# Shaping a minibinder for a Bro-N domain-containing protein

How can a small helical protein complement a surface where charged, polar and greasy side chains lie close together? Covering hydrocarbon is generally favourable, but a polar group taken out of water needs a new partner. This is the problem posed by a largely helical site on a Bro-N domain-containing protein from Priestia.

Target sequence: MSEFTMKEILTETFKNDVLWRQIHNLNLEEHLFPESLLKELHMEDTYYTAKAAEILGLKNSQPIRNNLAEHRKNVREYVQATRTQNQWTFDYKSLFKMHMYFVLNIKGRVAPKVISHYLGNEAEEIVTESMSKTRDKVINEKRQLSEVGNSSTYDERLEKIEKQLVYHSQLNKLLTLQREYEEANRKVTDWELLMELVNYQLEIAEMRRRELRSEKKQTQLFKESFKKFNEINENNRPSLLKMIFPKNTAHTVNYEETFAEVAAATEVNLDKEESSSQELEDIKKEIEELKQKKKSIENEKESLIKNKKLKKEVYETFEKQLNFLAEKYNTTSFVDEFLNSKGNNPVTIEYKEEK

Starting binder, 89 residues: MSKEEVLEMVDDAIEQAEYIPGKYAKEIRKLLRRIRREVENGELPNGYISIDDKQELARLLRKGFKEDERGYEPLLDIVLDLLEAEAAS

This is the structural model for those sequences.
């Protein structure tokens, strides 16, 4: 008759239970042992869903059915109540497990899916539960020692995450600077290609003008040669006066001087023809337009190269600073150090330097 | 972590946040619903959740935790596991 009370039996049975720990972590111990529960639980009894709901202080059995449904596998496997058709059968252990579940859910305001998460995590961590008292003490000491070496409080975990997010945020800024440098480099490359294209277009246009002038020169040379030939024939035509009073001074043709005259006349007439030719005017206009385009493009060169050099320097400076801060990542309050950086941080100064 | 695993943890966090009263919990629920839509849109370079949203979530959680440590512990258990898993990717 002086055996353990139900409260003592449940305490010994569940002292290492995952939900038991969560109830204690949340300071919900006052809800563990309602007198109505302790009066109803007996080691030899079984409880159907309706009676279980009454013992747990629920208005009806629906909350029990809902939380043991198929989509709540972790809860169902934890509780280990027996299902017969549409009814659940509990022993004192499974009913107390269900009680701890509802203490967390109702009194602790812990969502069912979070409770399932707790149950899933614990199943992965602990393989054996039949360890001796000495083994349990040794394992707990090793676990506590490992946890002291880790930053495991909520504040410490949040701080570590915040540090990592600051670093990754700055890494994204580095990627933006890299893209800006690549764009500046691409603009220099595009300028080089455009300059090559314009120079080629100028070469072709000048070649076409020279070809057209050469064709017109050949035609004009023929015209002037023919015109001069006719003049020579007219001057050498016999006249009646020359027949009566022969001077015998037919002009001897100086072929070198005649060809020089024809060549000079050809150049003069070709220059005159050029100024009135629509074909040559169109080509000259095209050449002038290309030269103006080339000047405009050349004026951009210095600006583009300067911008490329600036973007490269900004990127490389920021990369070096980020690598330095990453090396300090695990030894200081990285978030505070980075956020408290002042005007000695070139990243801020360099971004505000423009204009 | 897979897209489905991230979505499940975000949904678990949303459900837990419904149990917490106050203005920070309200903002956290709104942010978590935005994060849920962000995860559905697909992978980012740093996982499924943007760095800006992770930073805002951490900021709100820190403020809410200071006001009600016990009320926020179950939410922090889920969200910190999620953020740590995302940081490891």
């Amino acid at each position: 008759m002086s055996e353990f009370t139900m409260k003592e039996i449940l305490t010994e049975t569940f002292k290492n239970d995952v939900l038991w720990r969560q109830i204690h972590n949340l300071n919900l111990e006052e809800h563990l042992f309602p007198e109505s529960l302790l009066k109803e639980l007996h080691m030899e009894d079984t409880y159907y869903t309706a009676k279980a709901a009454e013992i747990l202080g629920l208005k009806n059995s629906q909350p029990i059915r809902n939380n043991l449904a198929e989509h709540r596998k972790n809860v169902r496997e934890y509780v280990q109540a027996t299902r017969t058709q549409n009814q659940w059968t509990f022993d004192y252990k499974s009913l107390f497990k269900m009680h701890m579940y509802f203490v967390l859910n109702i009194k602790g305001r812990v969502a069912p899916k979070v409770i399932s998460h707790y149950l899933g995590n614990e199943a992965e961590e602990i393989v054996t539960e039949s360890m001796s008292k000495t083994r349990d003490k040794v394992i707990n000491e090793k676990r506590q020692l490992s946890e002291v070496g880790n930053s495991s409080t909520y504040d410490e975990r949040l701080e570590k995450i915040e540090k990592q997010l600051v670093y990754h945020s700055q890494l994204n800024k580095l990627l933006t600077l890299q893209r800006e440098y690549e764009e500046a480099n691409r603009k220099v490359t595009d300028w080089e290609l455009l300059m090559e294209l314009v120079n080629y277009q100028l070469e072709i246009a000048e070649m076409r003008r020279r070809e057209l002038r050469s064709e017109k020169k050949q035609t004009q040379l023929f015209k002037e040669s023919f015109k001069k030939f006719n003049e020579i024939n007219e001057n050498n035509r016999p006249s009646l006066l020359k027949m009566i009073f022969p001077k015998n001074t037919a002009h001897t043709v100086n072929y070198e001087e005649t060809f020089a005259e024809v060549a000079a006349a050809t150049e003069v007439n070709l220059d005159k023809e050029e100024s009135s030719s629509q074909e040559l005017e169109d080509i000259k206009k095209e050449i002038e337009e290309l030269k103006q385009k080339k000047k405009s493009i050349e004026n951009e060169k210095e600006s583009l190269i300067k911008n490329k050099k600036l973007k490269k320097e900004v990127y490389e400076t920021f990369e070096k600073q980020l690598n330095f801060l990453a090396e300090k990542y695990n030894t200081t309050s990285f978030v505070d150090e980075f956020l408290n950086s002042k005007g000695n941080n070139p990243v801020t100064i360099e971004y505000k330097e423009e204009k | 972590m897979s897209k489905e695993e991230v979505l499940e943890m975000v949904d678990d966090a949303i459900e837990q946040a419904e149990y917490i009263p106050g203005k920070y919990a309200k903002e956290i629920r709104k942010l978590l619903r935005r994060i849920r839509r962000e995860v559905e849109n697909g992978e980012l370079p740093n996982g499924y959740i943007s760095i800006d949203d992770k930073q805002e979530l951490a900021r709100l959680l820190r403020k809410g935790f200071k006001e009600d440590e016990r009320g926020y512990e179950p939410l922090l258990d889920i969200v910190l596991d999620l953020l740590e898993a995302e940081a490891a990717s």

All structures and outcomes here are computed, by comparing predicted interfaces, and none is measured. Each candidate makes replacements in the incumbent, the best binder so far.

## 1. I51→D and L83→V

Does predicted binding go up, go down or stay flat with I51→D and L83→V? Down.

In the incumbent, I51 on helix 3 rests against target H168 and S169, and L83 on helix 4 meets target I161. The candidate has no reliable pose, so its contacts are unknown. Lost nonpolar packing is a plausible cause, but neither replacement can be singled out.

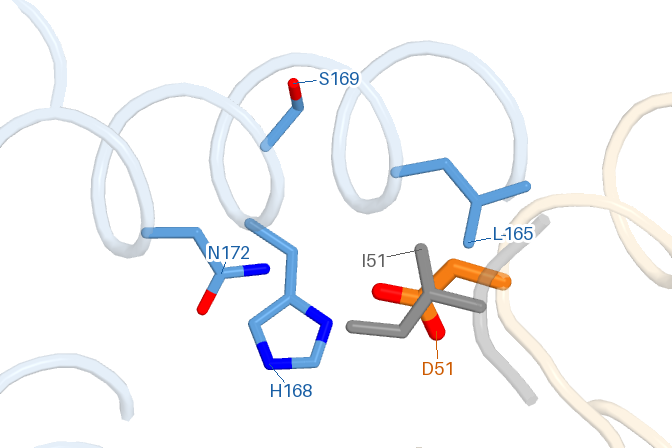
I51→D, with the old side chain gray, the new one orange, and target L165, H168, S169 and N172 blue. The close-ups each come from a single predicted structure, whose polar contacts are dashed; the text follows the consensus of the predictions, so the two can differ.

## 2. I51→R

After I51→R, is the binder expected to bind more or less avidly? Far less avidly, it seems.

A long, positive side chain replaces the isoleucine beside target H168 and S169, and again the binder cannot be placed with confidence. This lone replacement suggests that the spot prefers compact hydrocarbon.

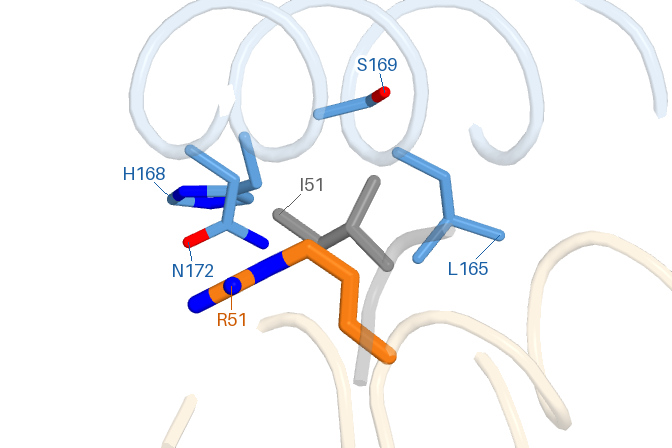
I51→R beside target L165, H168, S169 and N172.

## 3. A87→R

Does A87→R favour or disfavour modelled binding? It does neither.

Binder A87, on helix 4, only grazes target Q164. Arginine hydrogen-bonds to that residue, and in the shifted pose the backbone of binder Y19 bonds to target R109. However, the arginine also approaches positively charged target K160, and repulsion may cancel the gains. The incumbent stays.

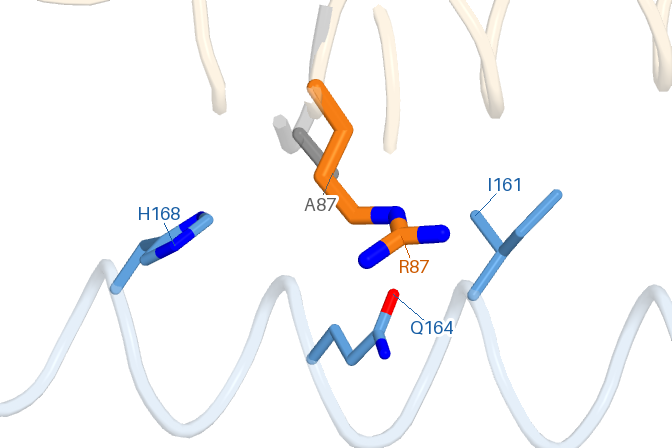
A87→R near target I161, Q164 and H168.

## 4. Q16→N and K54→A

Do Q16→N and K54→A raise, lower or preserve computed binding? They lower it.

Binder Q16, on helix 1, hydrogen-bonds to the target backbone at R109 and A111. Asparagine, one carbon shorter, finds no lasting contact, and the binder sits differently. On helix 3, alanine keeps the lysine's contact with target L165. The lost bonds may explain the decline, although neither replacement is tested alone.

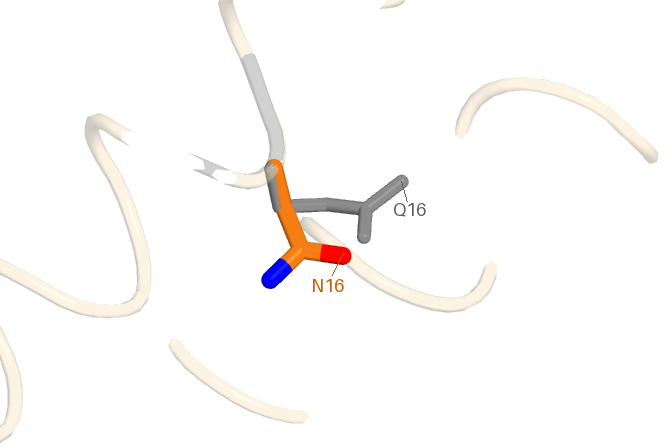
Q16→N, with the old binder overlaid on the new pose and no target residue near enough to draw.

## 5. I51→A and L80→F

Would I51→A with L80→F likely compromise the binder's hold? Yes, the predicted loss is large.

Alanine trims the side chain facing target H168 and S169. Phenylalanine adds bulk on helix 4, where leucine nestles among target Y154, R157 and L158. A gap and crowding are both conceivable, but no dependable pose emerges to show either.

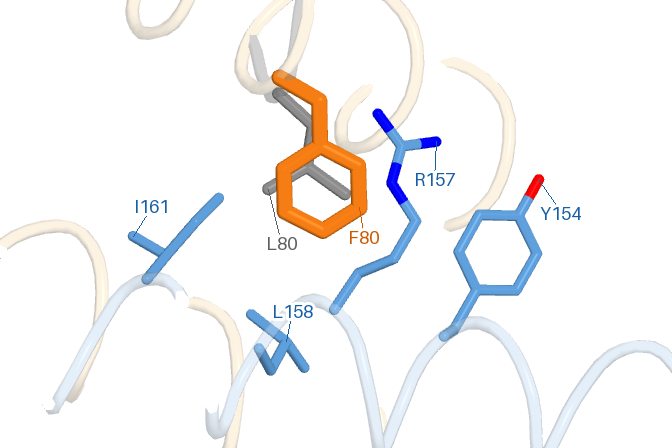
L80→F among target Y154, R157, L158 and I161.

## 6. I51→M and F65→L

Up, down or flat: where do I51→M and F65→L send predicted binding? Down.

Both lie on helix 3, and the pose shifts. Methionine keeps target H168 but trades S169 for L165, while leucine keeps target Y154 and adds D155. These contacts do not readily explain the loss. Since both replacements are nonpolar, shape may matter. The starting design remains the incumbent.

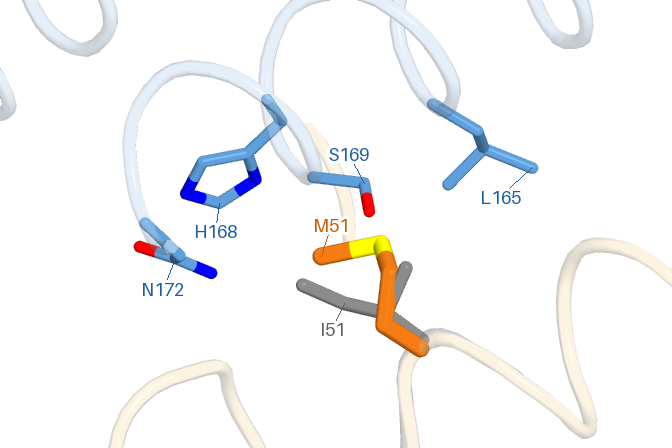
I51→M near target L165, H168, S169 and N172, with the old binder overlaid on the new pose.

## 7. E15→D

After E15→D, does the modelled binder bind more or less avidly? More avidly, it seems.

On helix 1, glutamate lies against target A111 and K113. In a shifted pose, aspartate instead meets target P63 and hydrogen-bonds to N66. Binder D12 gains a hydrogen bond to target H71 and a salt bridge to target R72. Binder Q16 bonds to target N105, while binder F65 leaves target Y154.

Charge is unchanged, so the benefit probably comes from reseating the helix. This candidate becomes the incumbent.

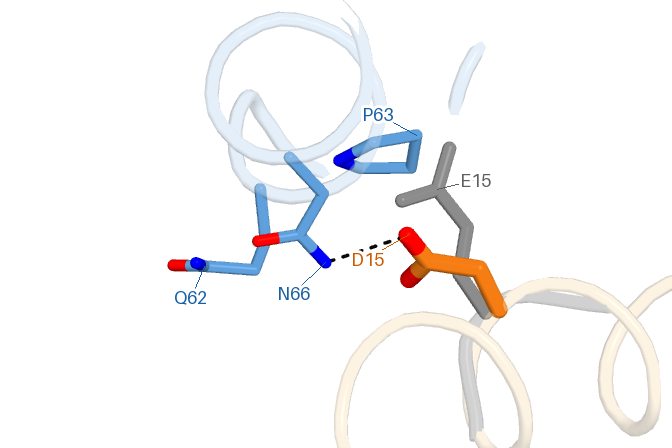
E15→D near target Q62, P63 and N66, with the old binder overlaid on the new pose.

## 8. E84→Q

Is E84→Q predicted to favour or disfavour binding? It strongly disfavours it.

On helix 4, glutamate forms a salt bridge with target R157. Neutral glutamine still touches target I161 but offers the arginine only a hydrogen bond. The pose shifts, binder D12 loses its bonds to target H71 and R72, and binder D15 leaves target P63. The charge appears to anchor the wider arrangement.

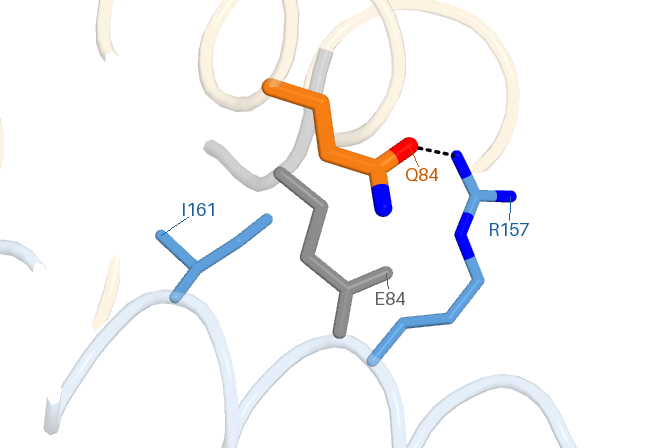
E84→Q beside target R157 and I161.

## 9. M9→Q

Does M9→Q raise, lower or preserve expected binding? It raises it.

This helix 1 methionine has no persistent target contact, and glutamine merely brushes target H71. Elsewhere, binder F65 picks up target S151. A polar side chain may suit the interface edge, but the contacts explain little. The replacement is carried forward.

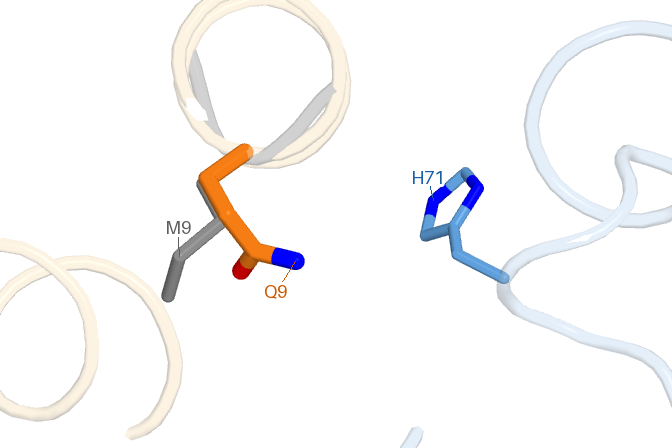
M9→Q near target H71.

## 10. A58→V

Would A58→V be expected to compromise the binder's hold? Yes, it probably would.

On helix 3, alanine lightly touches target L158, E162 and L165, whereas valine presses on E162. Some packing is gained elsewhere, but binder R62 loses its salt bridge to target D155, and binder D77 its hydrogen bond to target Y154. The extra bulk may disturb these polar pairings.

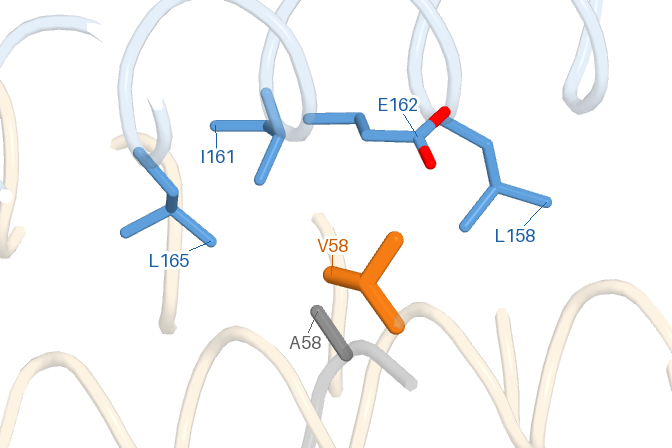
A58→V among target L158, I161, E162 and L165.

## 11. E8→L and D15→F

With E8→L and D15→F, is computed binding up, down or flat? Up.

Both sit on helix 1. Leucine keeps the contact with target H71 and adds N66. Phenylalanine gives up the aspartate's hydrogen bond but settles against a nonpolar cluster of target L58, P63, F102 and I106. Binder D11 gains a hydrogen bond to target Q62, while losses include the salt bridge from binder E18 to target K59.

Burying hydrocarbon plausibly outweighs those losses, though the credit belongs to the pair. Both replacements enter the incumbent.

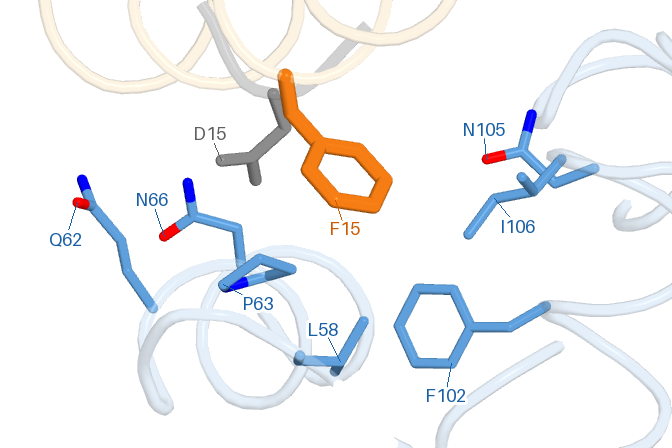
D15→F among target L58, Q62, P63, N66, F102, N105 and I106.

## 12. L8→F and R62→Y

After L8→F and R62→Y, is binding predicted to be more or less avid? Less avid, it seems.

Phenylalanine keeps target N66 but loses H71. On helix 3, tyrosine still lies against target L158 but cannot reproduce the arginine's salt bridges to target D155 and E162. Binder K66 now pairs with target D155, yet binder D11 and D77 lose hydrogen bonds. Either replacement could be responsible.

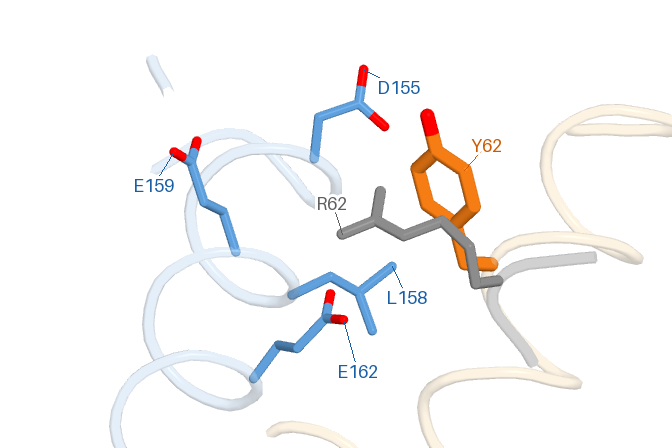
R62→Y beside target D155, L158, E159 and E162.

## 13. Q55→R

Does Q55→R favour or disfavour computed binding? Neither.

On helix 3, arginine retains the glutamine's contact with target L165 and adds a hydrogen bond to target S169. That bond may only repay the cost of restraining a flexible side chain. The incumbent stays.

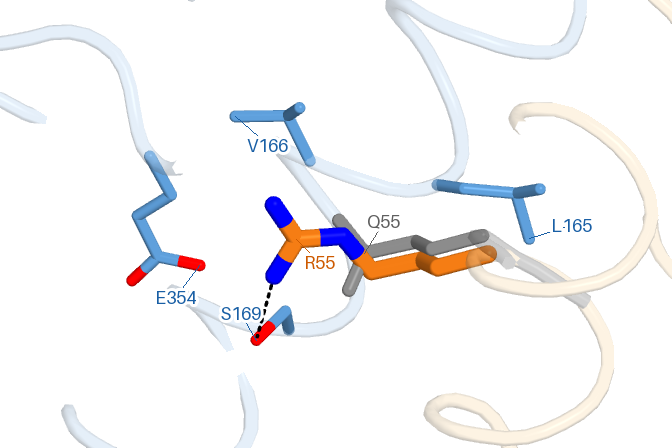
Q55→R near target L165, V166, S169 and E354.

## 14. D11→Q

Does D11→Q raise, lower or preserve modelled binding? It preserves it.

On helix 1, both side chains hydrogen-bond to target Q62, and glutamine also bonds to target N66. Negative charge seems dispensable here, and the extra bond brings no evident benefit. The incumbent keeps aspartate.

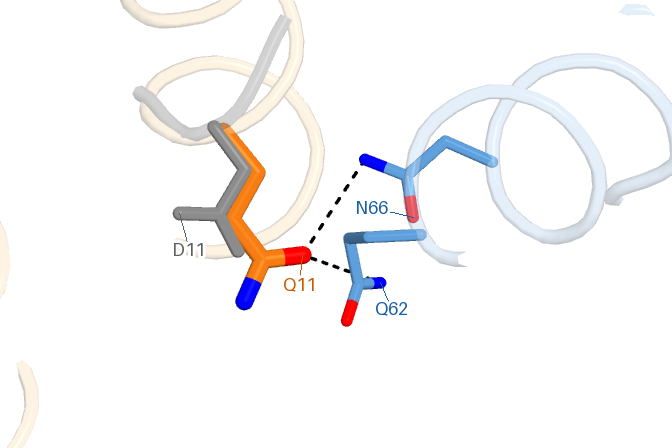
D11→Q beside target Q62 and N66.

## 15. A87→L

Would A87→L likely compromise the binder's hold? Unlikely; the predicted hold stays about the same.

Where alanine skims target Q164, leucine rests on target I161, Q164 and L165. As with arginine here, added contact brings no clear gain, suggesting that this end of helix 4 contributes little. The replacement is not kept.

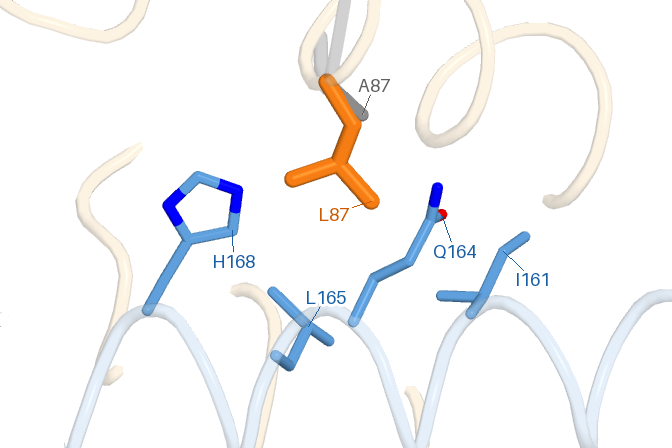
A87→L near target I161, Q164, L165 and H168.

## What the target asks of a binder

The best design carries E8→L, M9→Q and E15→F, the last by way of aspartate. Its predicted binding is far better than the starting design's, and its interface is modelled with confidence.

Final sequence: MSKEEVLLQVDDAIFQAEYIPGKYAKEIRKLLRRIRREVENGELPNGYISIDDKQELARLLRKGFKEDERGYEPLLDIVLDLLEAEAAS

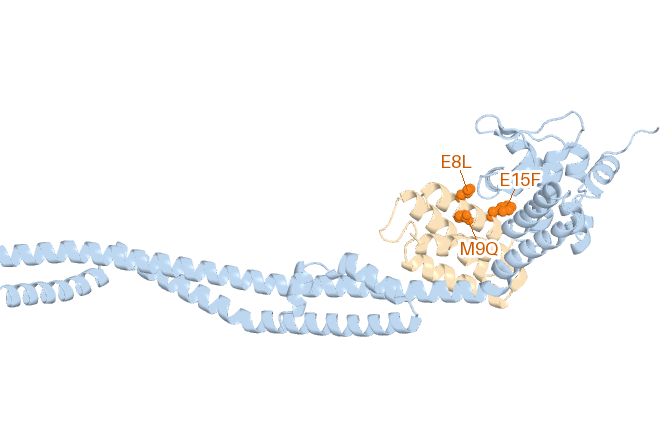
The final complex, with the target pale blue, the binder pale orange, and side chains that differ from the start as orange spheres.

On binder helix 1, the predictions favour aromatic F15 against the nonpolar cluster around target F102, together with aliphatic L8 and polar Q9. Binder D11, D12 and Q16 supply the surrounding polar bonds.

On helix 3, they favour branched, nonpolar I51, small A58 and probably positive R62 facing target D155 and E162. On helix 4, they favour negative E84 against target R157, with binder D77 and D81 adding polar links and binder L80 and L83 providing packing.

The clearest things to avoid are arginine at binder position 51, a neutral amide at 84 and extra bulk at 58. The cases against changing binder positions 16, 62, 80 and 83 rest only on paired replacements. Binder positions 11, 55 and 87 tolerate the replacements tried, but extra contacts there leave predicted binding about the same.